Engineer: The target is BB0238 from Borreliella burgdorferi: GAMGAPKIEYIAQRERSKNQDKIIKFQFGKFARALISRNFDLFDSVIADKVNVMGQFESKNDFISTLSSASSKADADELEYLSVDDYYDLKSLKISKSNDTSFAVNVNAKKNDVTKNFPFWKERQTLIFTTEDDNNWFLSSIN

The starting binder is a nanobody: QVQLQESGGGLVQPGGSLRLSCAASGTISSLRLMGWYRQAPGKERELVASIFRNGFTNYAESVEGRFTISRDNVKNTLYLQMNSLKPEDTAMYYCRDFKSDSWGQGTQVTVSS

Backbone model:
Amino acid sequence: GAMGAPKIEYIAQRERSKNQDKIIKFQFGKFARALISRNFDLFDSVIADKVNVMGQFESKNDFISTLSSASSKADADELEYLSVDDYYDLKSLKISKSNDTSFAVNVNAKKNDVTKNFPFWKERQTLIFTTEDDNNWFLSSIN
Amino acid sequence: QVQLQESGGGLVQPGGSLRLSCAASGTISSLRLMGWYRQAPGKERELVASIFRNGFTNYAESVEGRFTISRDNVKNTLYLQMNSLKPEDTAMYYCRDFKSDSWGQGTQVTVSS
């Protein structure tokens, strides 16, 4: 009936929002792991074709090149010992919905031997993930 | 390809100032993100400051408040104004264009009494 329809839609919206939060957390984690591993394919799977970096649009390939080059000072043995927790304070992570196609991840970041050489690495970061198809979410902004 | 040439290094007393310049030539349309690095004897090369074409800047903690990075997009020149210099700032300073991963040959800064 009419009284059940609004309640059902509310429940469905809550479940979609929970699922989207999980997807965004997974995509953030993928980006963070790509930083550790310098894995081009992993970067490519999580970064949008254009990324707004500190207010300046960069192509995906230019952004990935910057990330890969900045992290090249750490050798393979040091990369093996690093984890996502060495890059980010995960307890500070907050996900918020900006609109139906855009989510923000706010998180405190850490300096380490790799990140000290990133030209955009700030103590507080906002990462925006967007979608064009409601299924695939990509990093489209980092501030 | 981008070619980078640094200048402006030298010997200066503690508390003094220097202004480094980095002239860029070649495929200059790629100059979207540039930076200054430094390398002291026995140390790894480290990022000192960076600047995007839109003017956003980032600084290493050790130089924040004392150094100012800037760029002139007409002259395709990157600058580093270095004030309140300390002996710890002694290093070879390098200019970098991130997109092309191009580096200059460096200019020596020595802070000594």

How does it sit on the target?

Analyst: Every structure and binding effect here, however plausible, is computed rather than measured. Numbering runs sequentially along each chain, with no antibody scheme.

The binder's CDR2 lies against the target's V53 to Q56, with binder F52 also reaching target F120. The binder's L33, L47, S50, N58 and F98 gather around P119 in a target loop. Binder R32 and K99 form salt bridges with target E58 and D62, respectively.

Engineer: Quick sanity check on N54V, in the binder's CDR2: gain, loss, or wash?

Analyst: A predicted loss. N54 hydrogen-bonds to the backbone of target M54 and G55, and through its own backbone to Q56. The mutant has no reliable modelled pose, but valine's side chain cannot hydrogen-bond, so it probably suits that exposed backbone poorly.

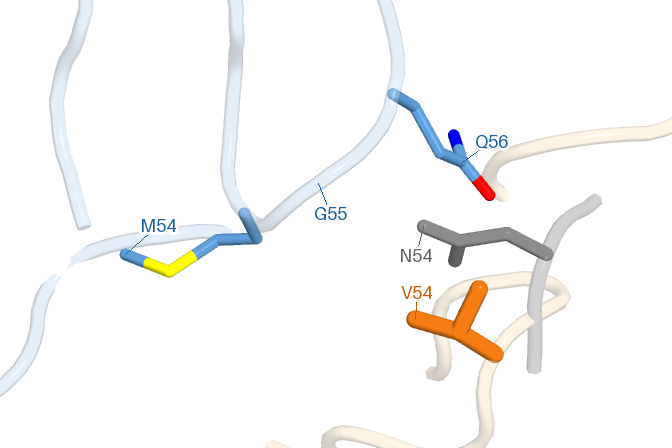
N54V beside target M54, G55 and Q56, with the old side chain in gray, the new one in orange and target residues in blue. Each close-up shows one of several predicted models, with close polar atoms joined by dashes; the description keeps to bonds found in a majority of the models.

Engineer: Tell me if F98Y, in CDR3, compromises binding.

Analyst: Yes, predicted binding is compromised. F98 rests against target P119, a common pairing of aromatic ring and proline. Tyrosine adds a hydroxyl that may be awkward to bury there, though the mutant's placement is too uncertain to confirm that.

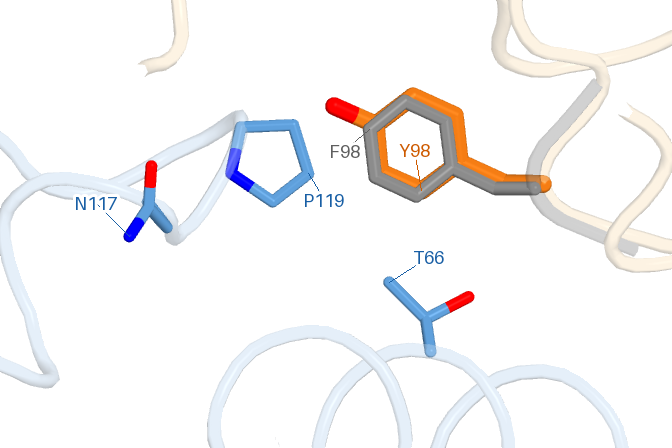
F98Y overlaid on the earlier pose, with target T66, N117 and P119.

Engineer: If we introduced R32Q in CDR1, should we expect the binder to improve?

Analyst: No, expect a decline. Besides its salt bridge with target E58, R32 hydrogen-bonds to Q56 and the backbone of F57. The mutant's contacts are unclear, but glutamine is shorter and neutral, so it cannot supply the charge pairing.

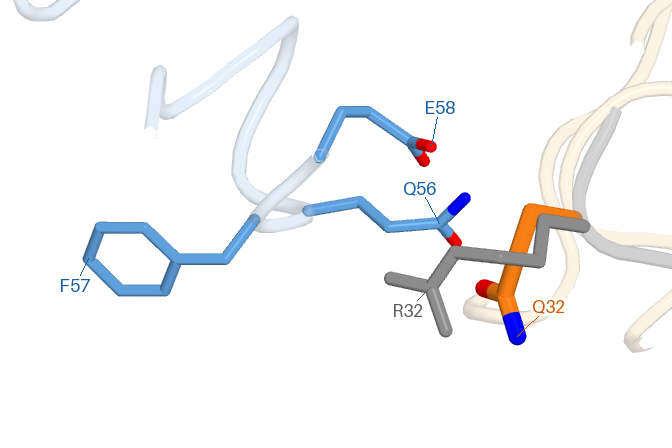
R32Q superimposed on the earlier pose, with target Q56, F57 and E58.

Engineer: Can you tell me whether L33R in CDR1, with S50T in CDR2, improves or worsens binding?

Analyst: The pair is predicted to worsen it. Both original residues touch target P119, and S50 hydrogen-bonds to its backbone. No dependable pose emerges. A long charged side chain or an extra methyl could crowd the proline, but I can't separate their effects.

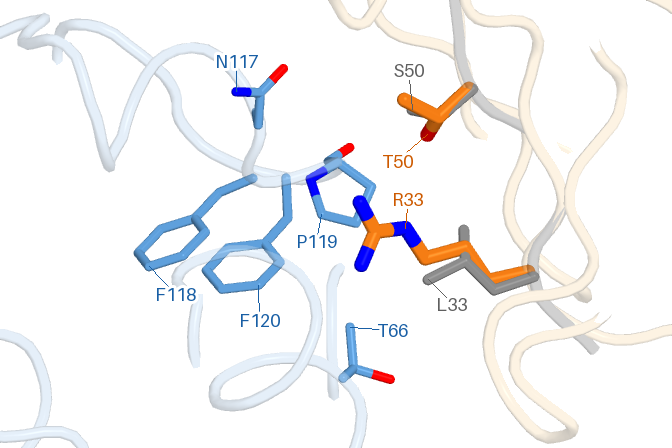
L33R and S50T on the earlier pose, with target T66 and N117 to F120.

Engineer: If N54H, F56L and F98V were the only differences from the best design so far, would binding remain the same?

Analyst: No, it is predicted to decrease, so the starting design stays. The mutant, which cannot be placed reliably, replaces the amide at binder position 54, the F56 ring against target M54 and K122, and the F98 ring against P119. The smaller aliphatic residues may cover those surfaces less well, but any of the three could be responsible.

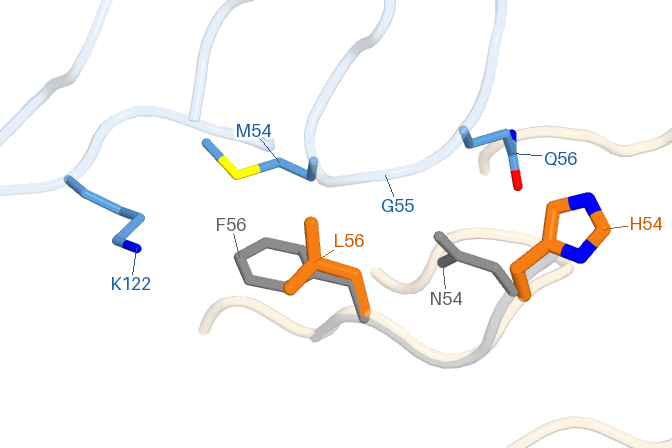
N54H and F56L on the earlier pose, with target M54, G55, Q56 and K122.

Engineer: Characterise the effect of F56Y in CDR2 together with D101E in CDR3.

Analyst: Favourable: computed binding improves, and both mutations carry forward. Y56 keeps a ring against target M54, though the K122 contact drops away. D101 only grazes target S69, whereas the longer E101 hydrogen-bonds to S65. Either mutation could account for the gain.

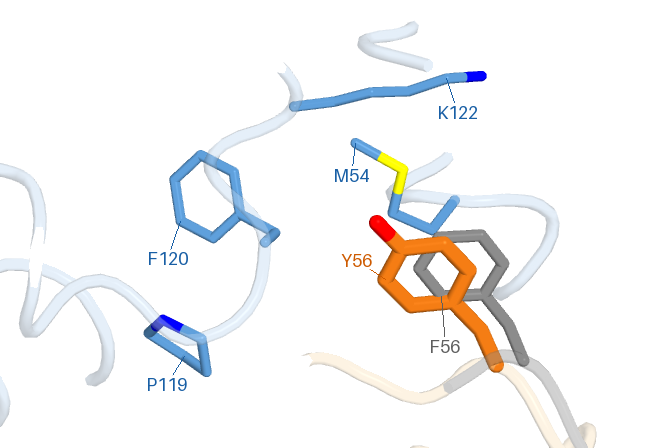
F56Y with target M54, P119, F120 and K122.

Engineer: A quick check on R32L in that new design: gain, loss, or wash?

Analyst: A large predicted loss. In the best design so far, R32 forms salt bridges with target E58 and D62 and hydrogen-bonds to T66. The mutant finds no convincing pose. Leucine offers this acidic patch neither charge nor side-chain hydrogen bonds, which, alongside the glutamine result, suggests the charge matters.

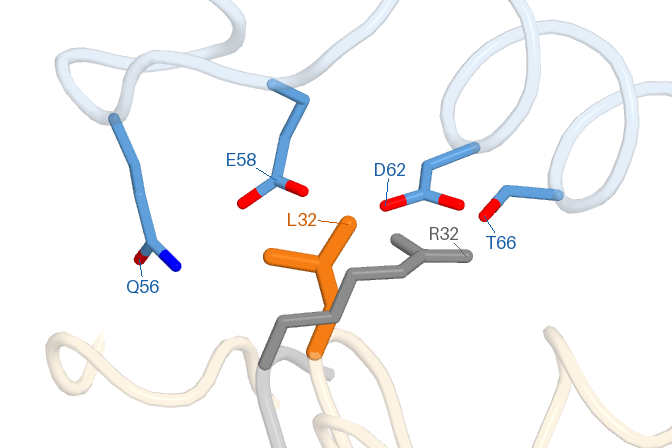
R32L with target Q56, E58, D62 and T66.

Engineer: Tell me if combining R32Y, Y56T and F98Q compromises binding.

Analyst: Yes, severely, according to the prediction. The binder gives up the charge facing target E58 and D62, along with the rings against M54 and P119. The new contacts are uncertain, and so is each mutation's share of the damage.

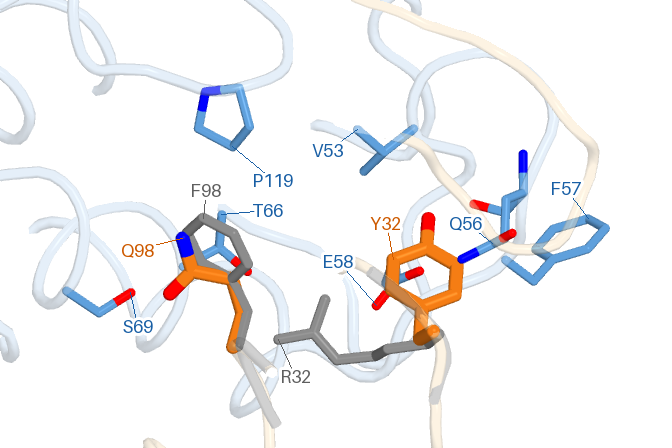
R32Y and F98Q on the earlier pose, with target residues including Q56, E58, T66 and P119.

Engineer: If we introduced S30N and R32L in CDR1, plus R53L in CDR2, should we expect improvement?

Analyst: No, expect a steep decline, with no settled pose. Binder S30 has no lasting target contact, and R53 bonds to target Q56 through its backbone. Losing R32's salt bridges is the likeliest cause, since R32L alone also fares far worse.

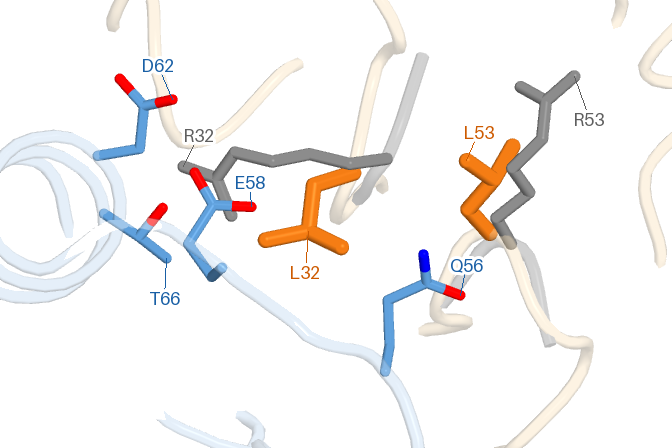
R32L and R53L with target Q56, E58, D62 and T66.

Engineer: Does just S30N with R32L improve or worsen binding?

Analyst: It worsens predicted binding greatly, and the pose is again unresolved. Keeping binder R53 does not rescue the design, so that arginine apparently cannot stand in for R32 at the target's acidic patch.

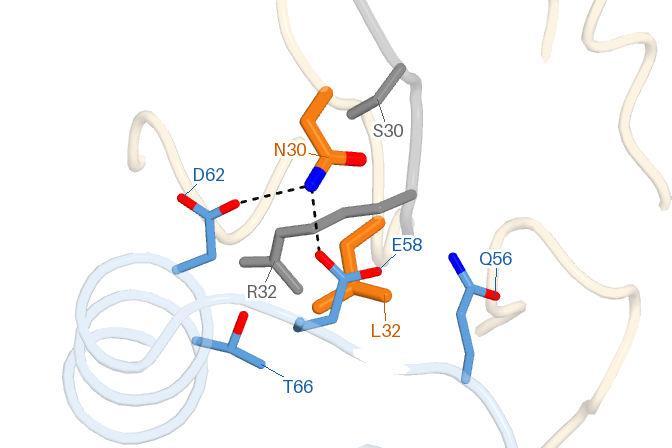
R32L and S30N with target Q56, E58, D62 and T66.

Engineer: If S30N, R53L and E101D were the only differences from the best design so far, would binding remain the same?

Analyst: No, it is predicted to increase, and this becomes the best design so far. N30, like the serine, makes no steady contact. L53 keeps the backbone hydrogen bond to target Q56, which needs no arginine side chain. Returning to D101 gives up the bond to target S65, so that bond appears dispensable. These contacts don't explain the gain.

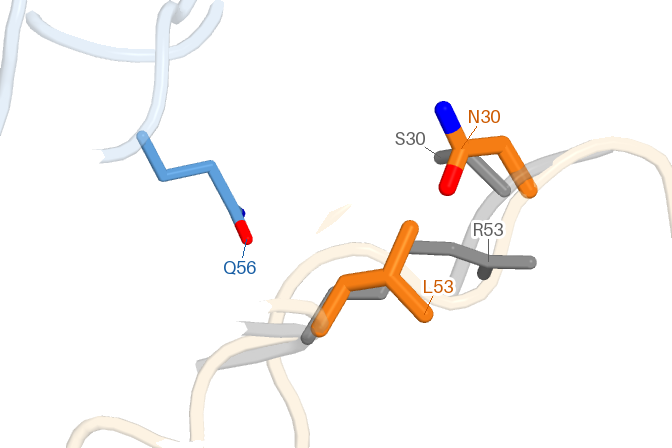
R53L and S30N with target Q56.

Engineer: Characterise the effect of R32K, F52Y and Y56R together.

Analyst: Strongly unfavourable: modelled binding suffers, and there is no trustworthy pose. In the best design so far, R32 pairs with target E58, F52 nestles against V53, Q56 and F120, and Y56 touches M54 and F120. Lysine keeps the charge but lacks arginine's broad hydrogen-bonding group, while the other mutations bring a hydroxyl and a charge to largely nonpolar surfaces. Any of these could hurt.

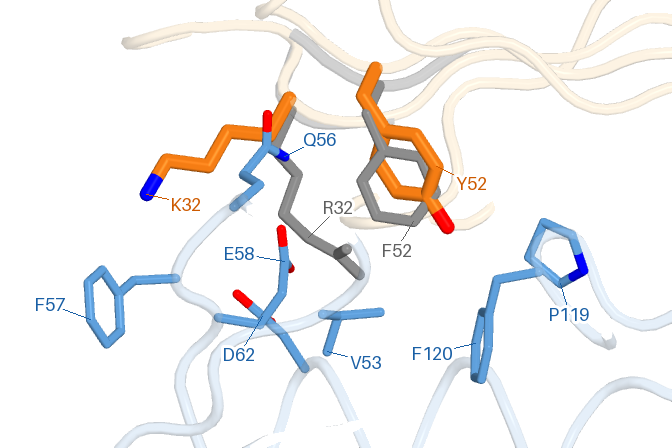
F52Y and R32K on the earlier pose, with target residues including V53, Q56, E58 and F120.

Engineer: And F52H alone: gain, loss, or wash?

Analyst: A large loss in predicted binding. The mutant cannot be positioned with confidence, but histidine is smaller and more polar than phenylalanine, and probably fills the space between target V53 and F120 poorly.

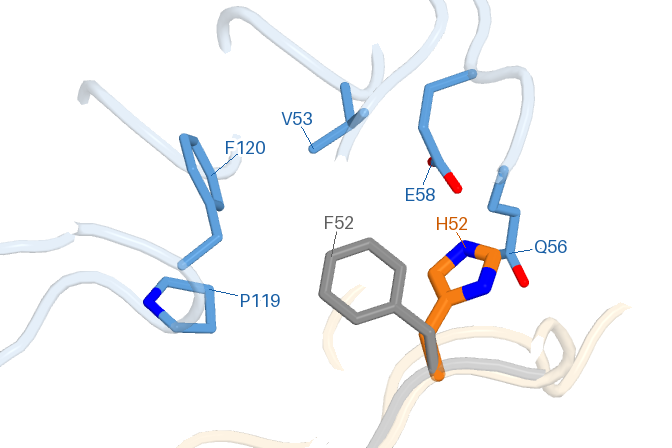
F52H on the earlier pose, with target V53, Q56, E58, P119 and F120.

Engineer: Tell me if F52W with Y56W compromises binding.

Analyst: Yes, predicted binding falls sharply. W52 retains the phenylalanine's contacts, adding target E58 and a hydrogen bond to the backbone of P119. W56 retains target M54 and F120 and adds K122. The contacts don't account for the fall. The larger rings might strain the fit, and touching more of the target evidently need not make a better design.

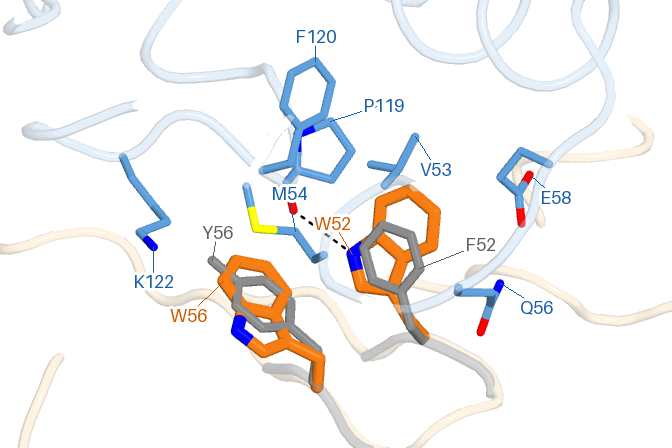
F52W and Y56W with target residues including V53, M54, E58, P119, F120 and K122.

Engineer: If we introduced L53I and N54G in CDR2, should we expect the binder to improve?

Analyst: No, expect a large decline. Both original residues hold target Q56 through their backbones, and N54 also bonds to the backbone of target M54 and G55. The mutant's pose is undetermined. Glycine removes the amide and adds flexibility, while isoleucine branches close to the backbone, so either could unsettle this turn.

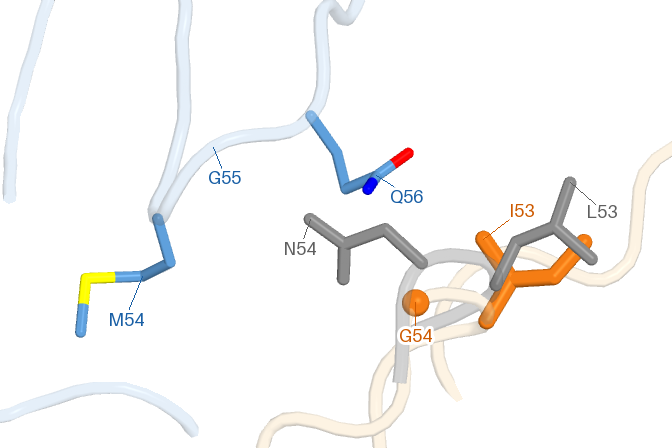
N54G and L53I with target M54, G55 and Q56.

Engineer: Can you tell me whether Y56N improves or worsens binding?

Analyst: It worsens it in the prediction. N56 trades the ring's packing against target M54 and F120 for a hydrogen bond to the M54 backbone. Its neighbours shift too: binder F52 leaves target F120 and touches M54, and binder N58 moves its hydrogen bond from the backbone of target F118 to that of W121. The new bonds seem not to repay the lost aromatic packing.

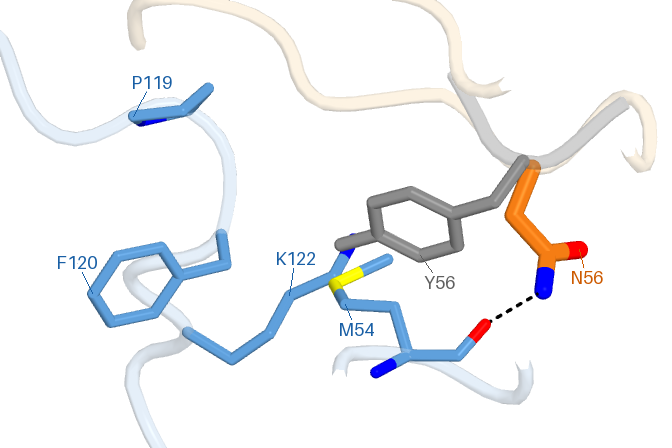
Y56N with target M54, P119, F120 and K122.

Engineer: If R96Y, in CDR3, were the only difference from the best design so far, would binding remain the same?

Analyst: No, it is expected to increase, and the mutation is kept. Tyrosine hydrogen-bonds to target S69, as the arginine does. Elsewhere, binder Y37 now meets target K73 and binder F98 meets T66, although binder E44 comes near the like-charged target D75. Removing a positive charge near K73 may let the binder settle closer to that helix.

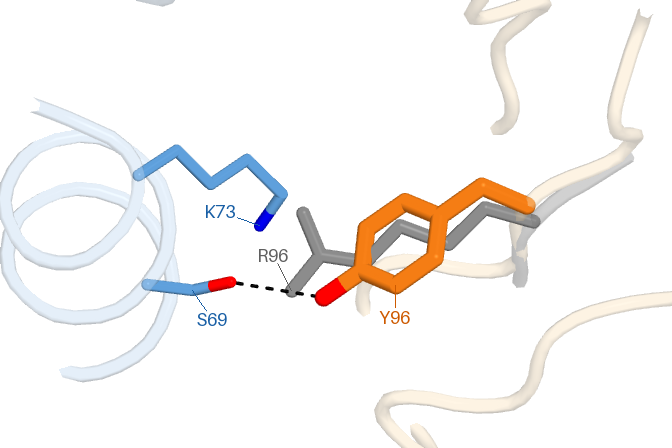
R96Y with target S69 and K73.

Engineer: Which design comes out best overall?

Analyst: That one, which differs from the start by S30N, R53L, F56Y and R96Y. It is predicted to bind far better than the starting design, with moderate confidence in the modelled interface.

Its sequence is: QVQLQESGGGLVQPGGSLRLSCAASGTISNLRLMGWYRQAPGKERELVASIFLNGYTNYAESVEGRFTISRDNVKNTLYLQMNSLKPEDTAMYYCYDFKSDSWGQGTQVTVSS

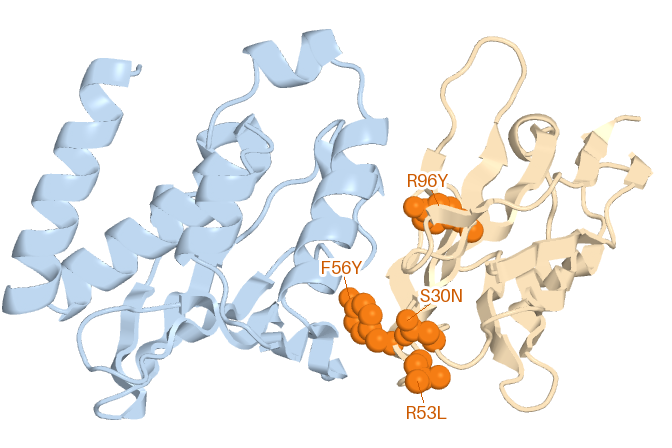
The final complex, with the target in pale blue, the binder in pale orange and the side chains that differ from the start as orange spheres.

Engineer: So what does this target want from a binder?

Analyst: The predictions favour arginine at binder position 32, facing target E58 and D62. In CDR2 they favour phenylalanine at 52 against target V53 and F120, asparagine at 54 to bond with the target backbone, and an aromatic ring such as tyrosine at 56 over target M54. Around target P119, they favour keeping the binder's F98 and, on joint evidence only, L33 and the small S50. At binder position 96, facing target S69, tyrosine is preferred to arginine. Binder positions 30, 53 and 101 look more accommodating.

They argue against neutral residues at 32, histidine at 52, valine at 54, a small polar residue at 56, an added hydroxyl at 98, and tryptophans at 52 and 56 together, even when those bring extra contacts.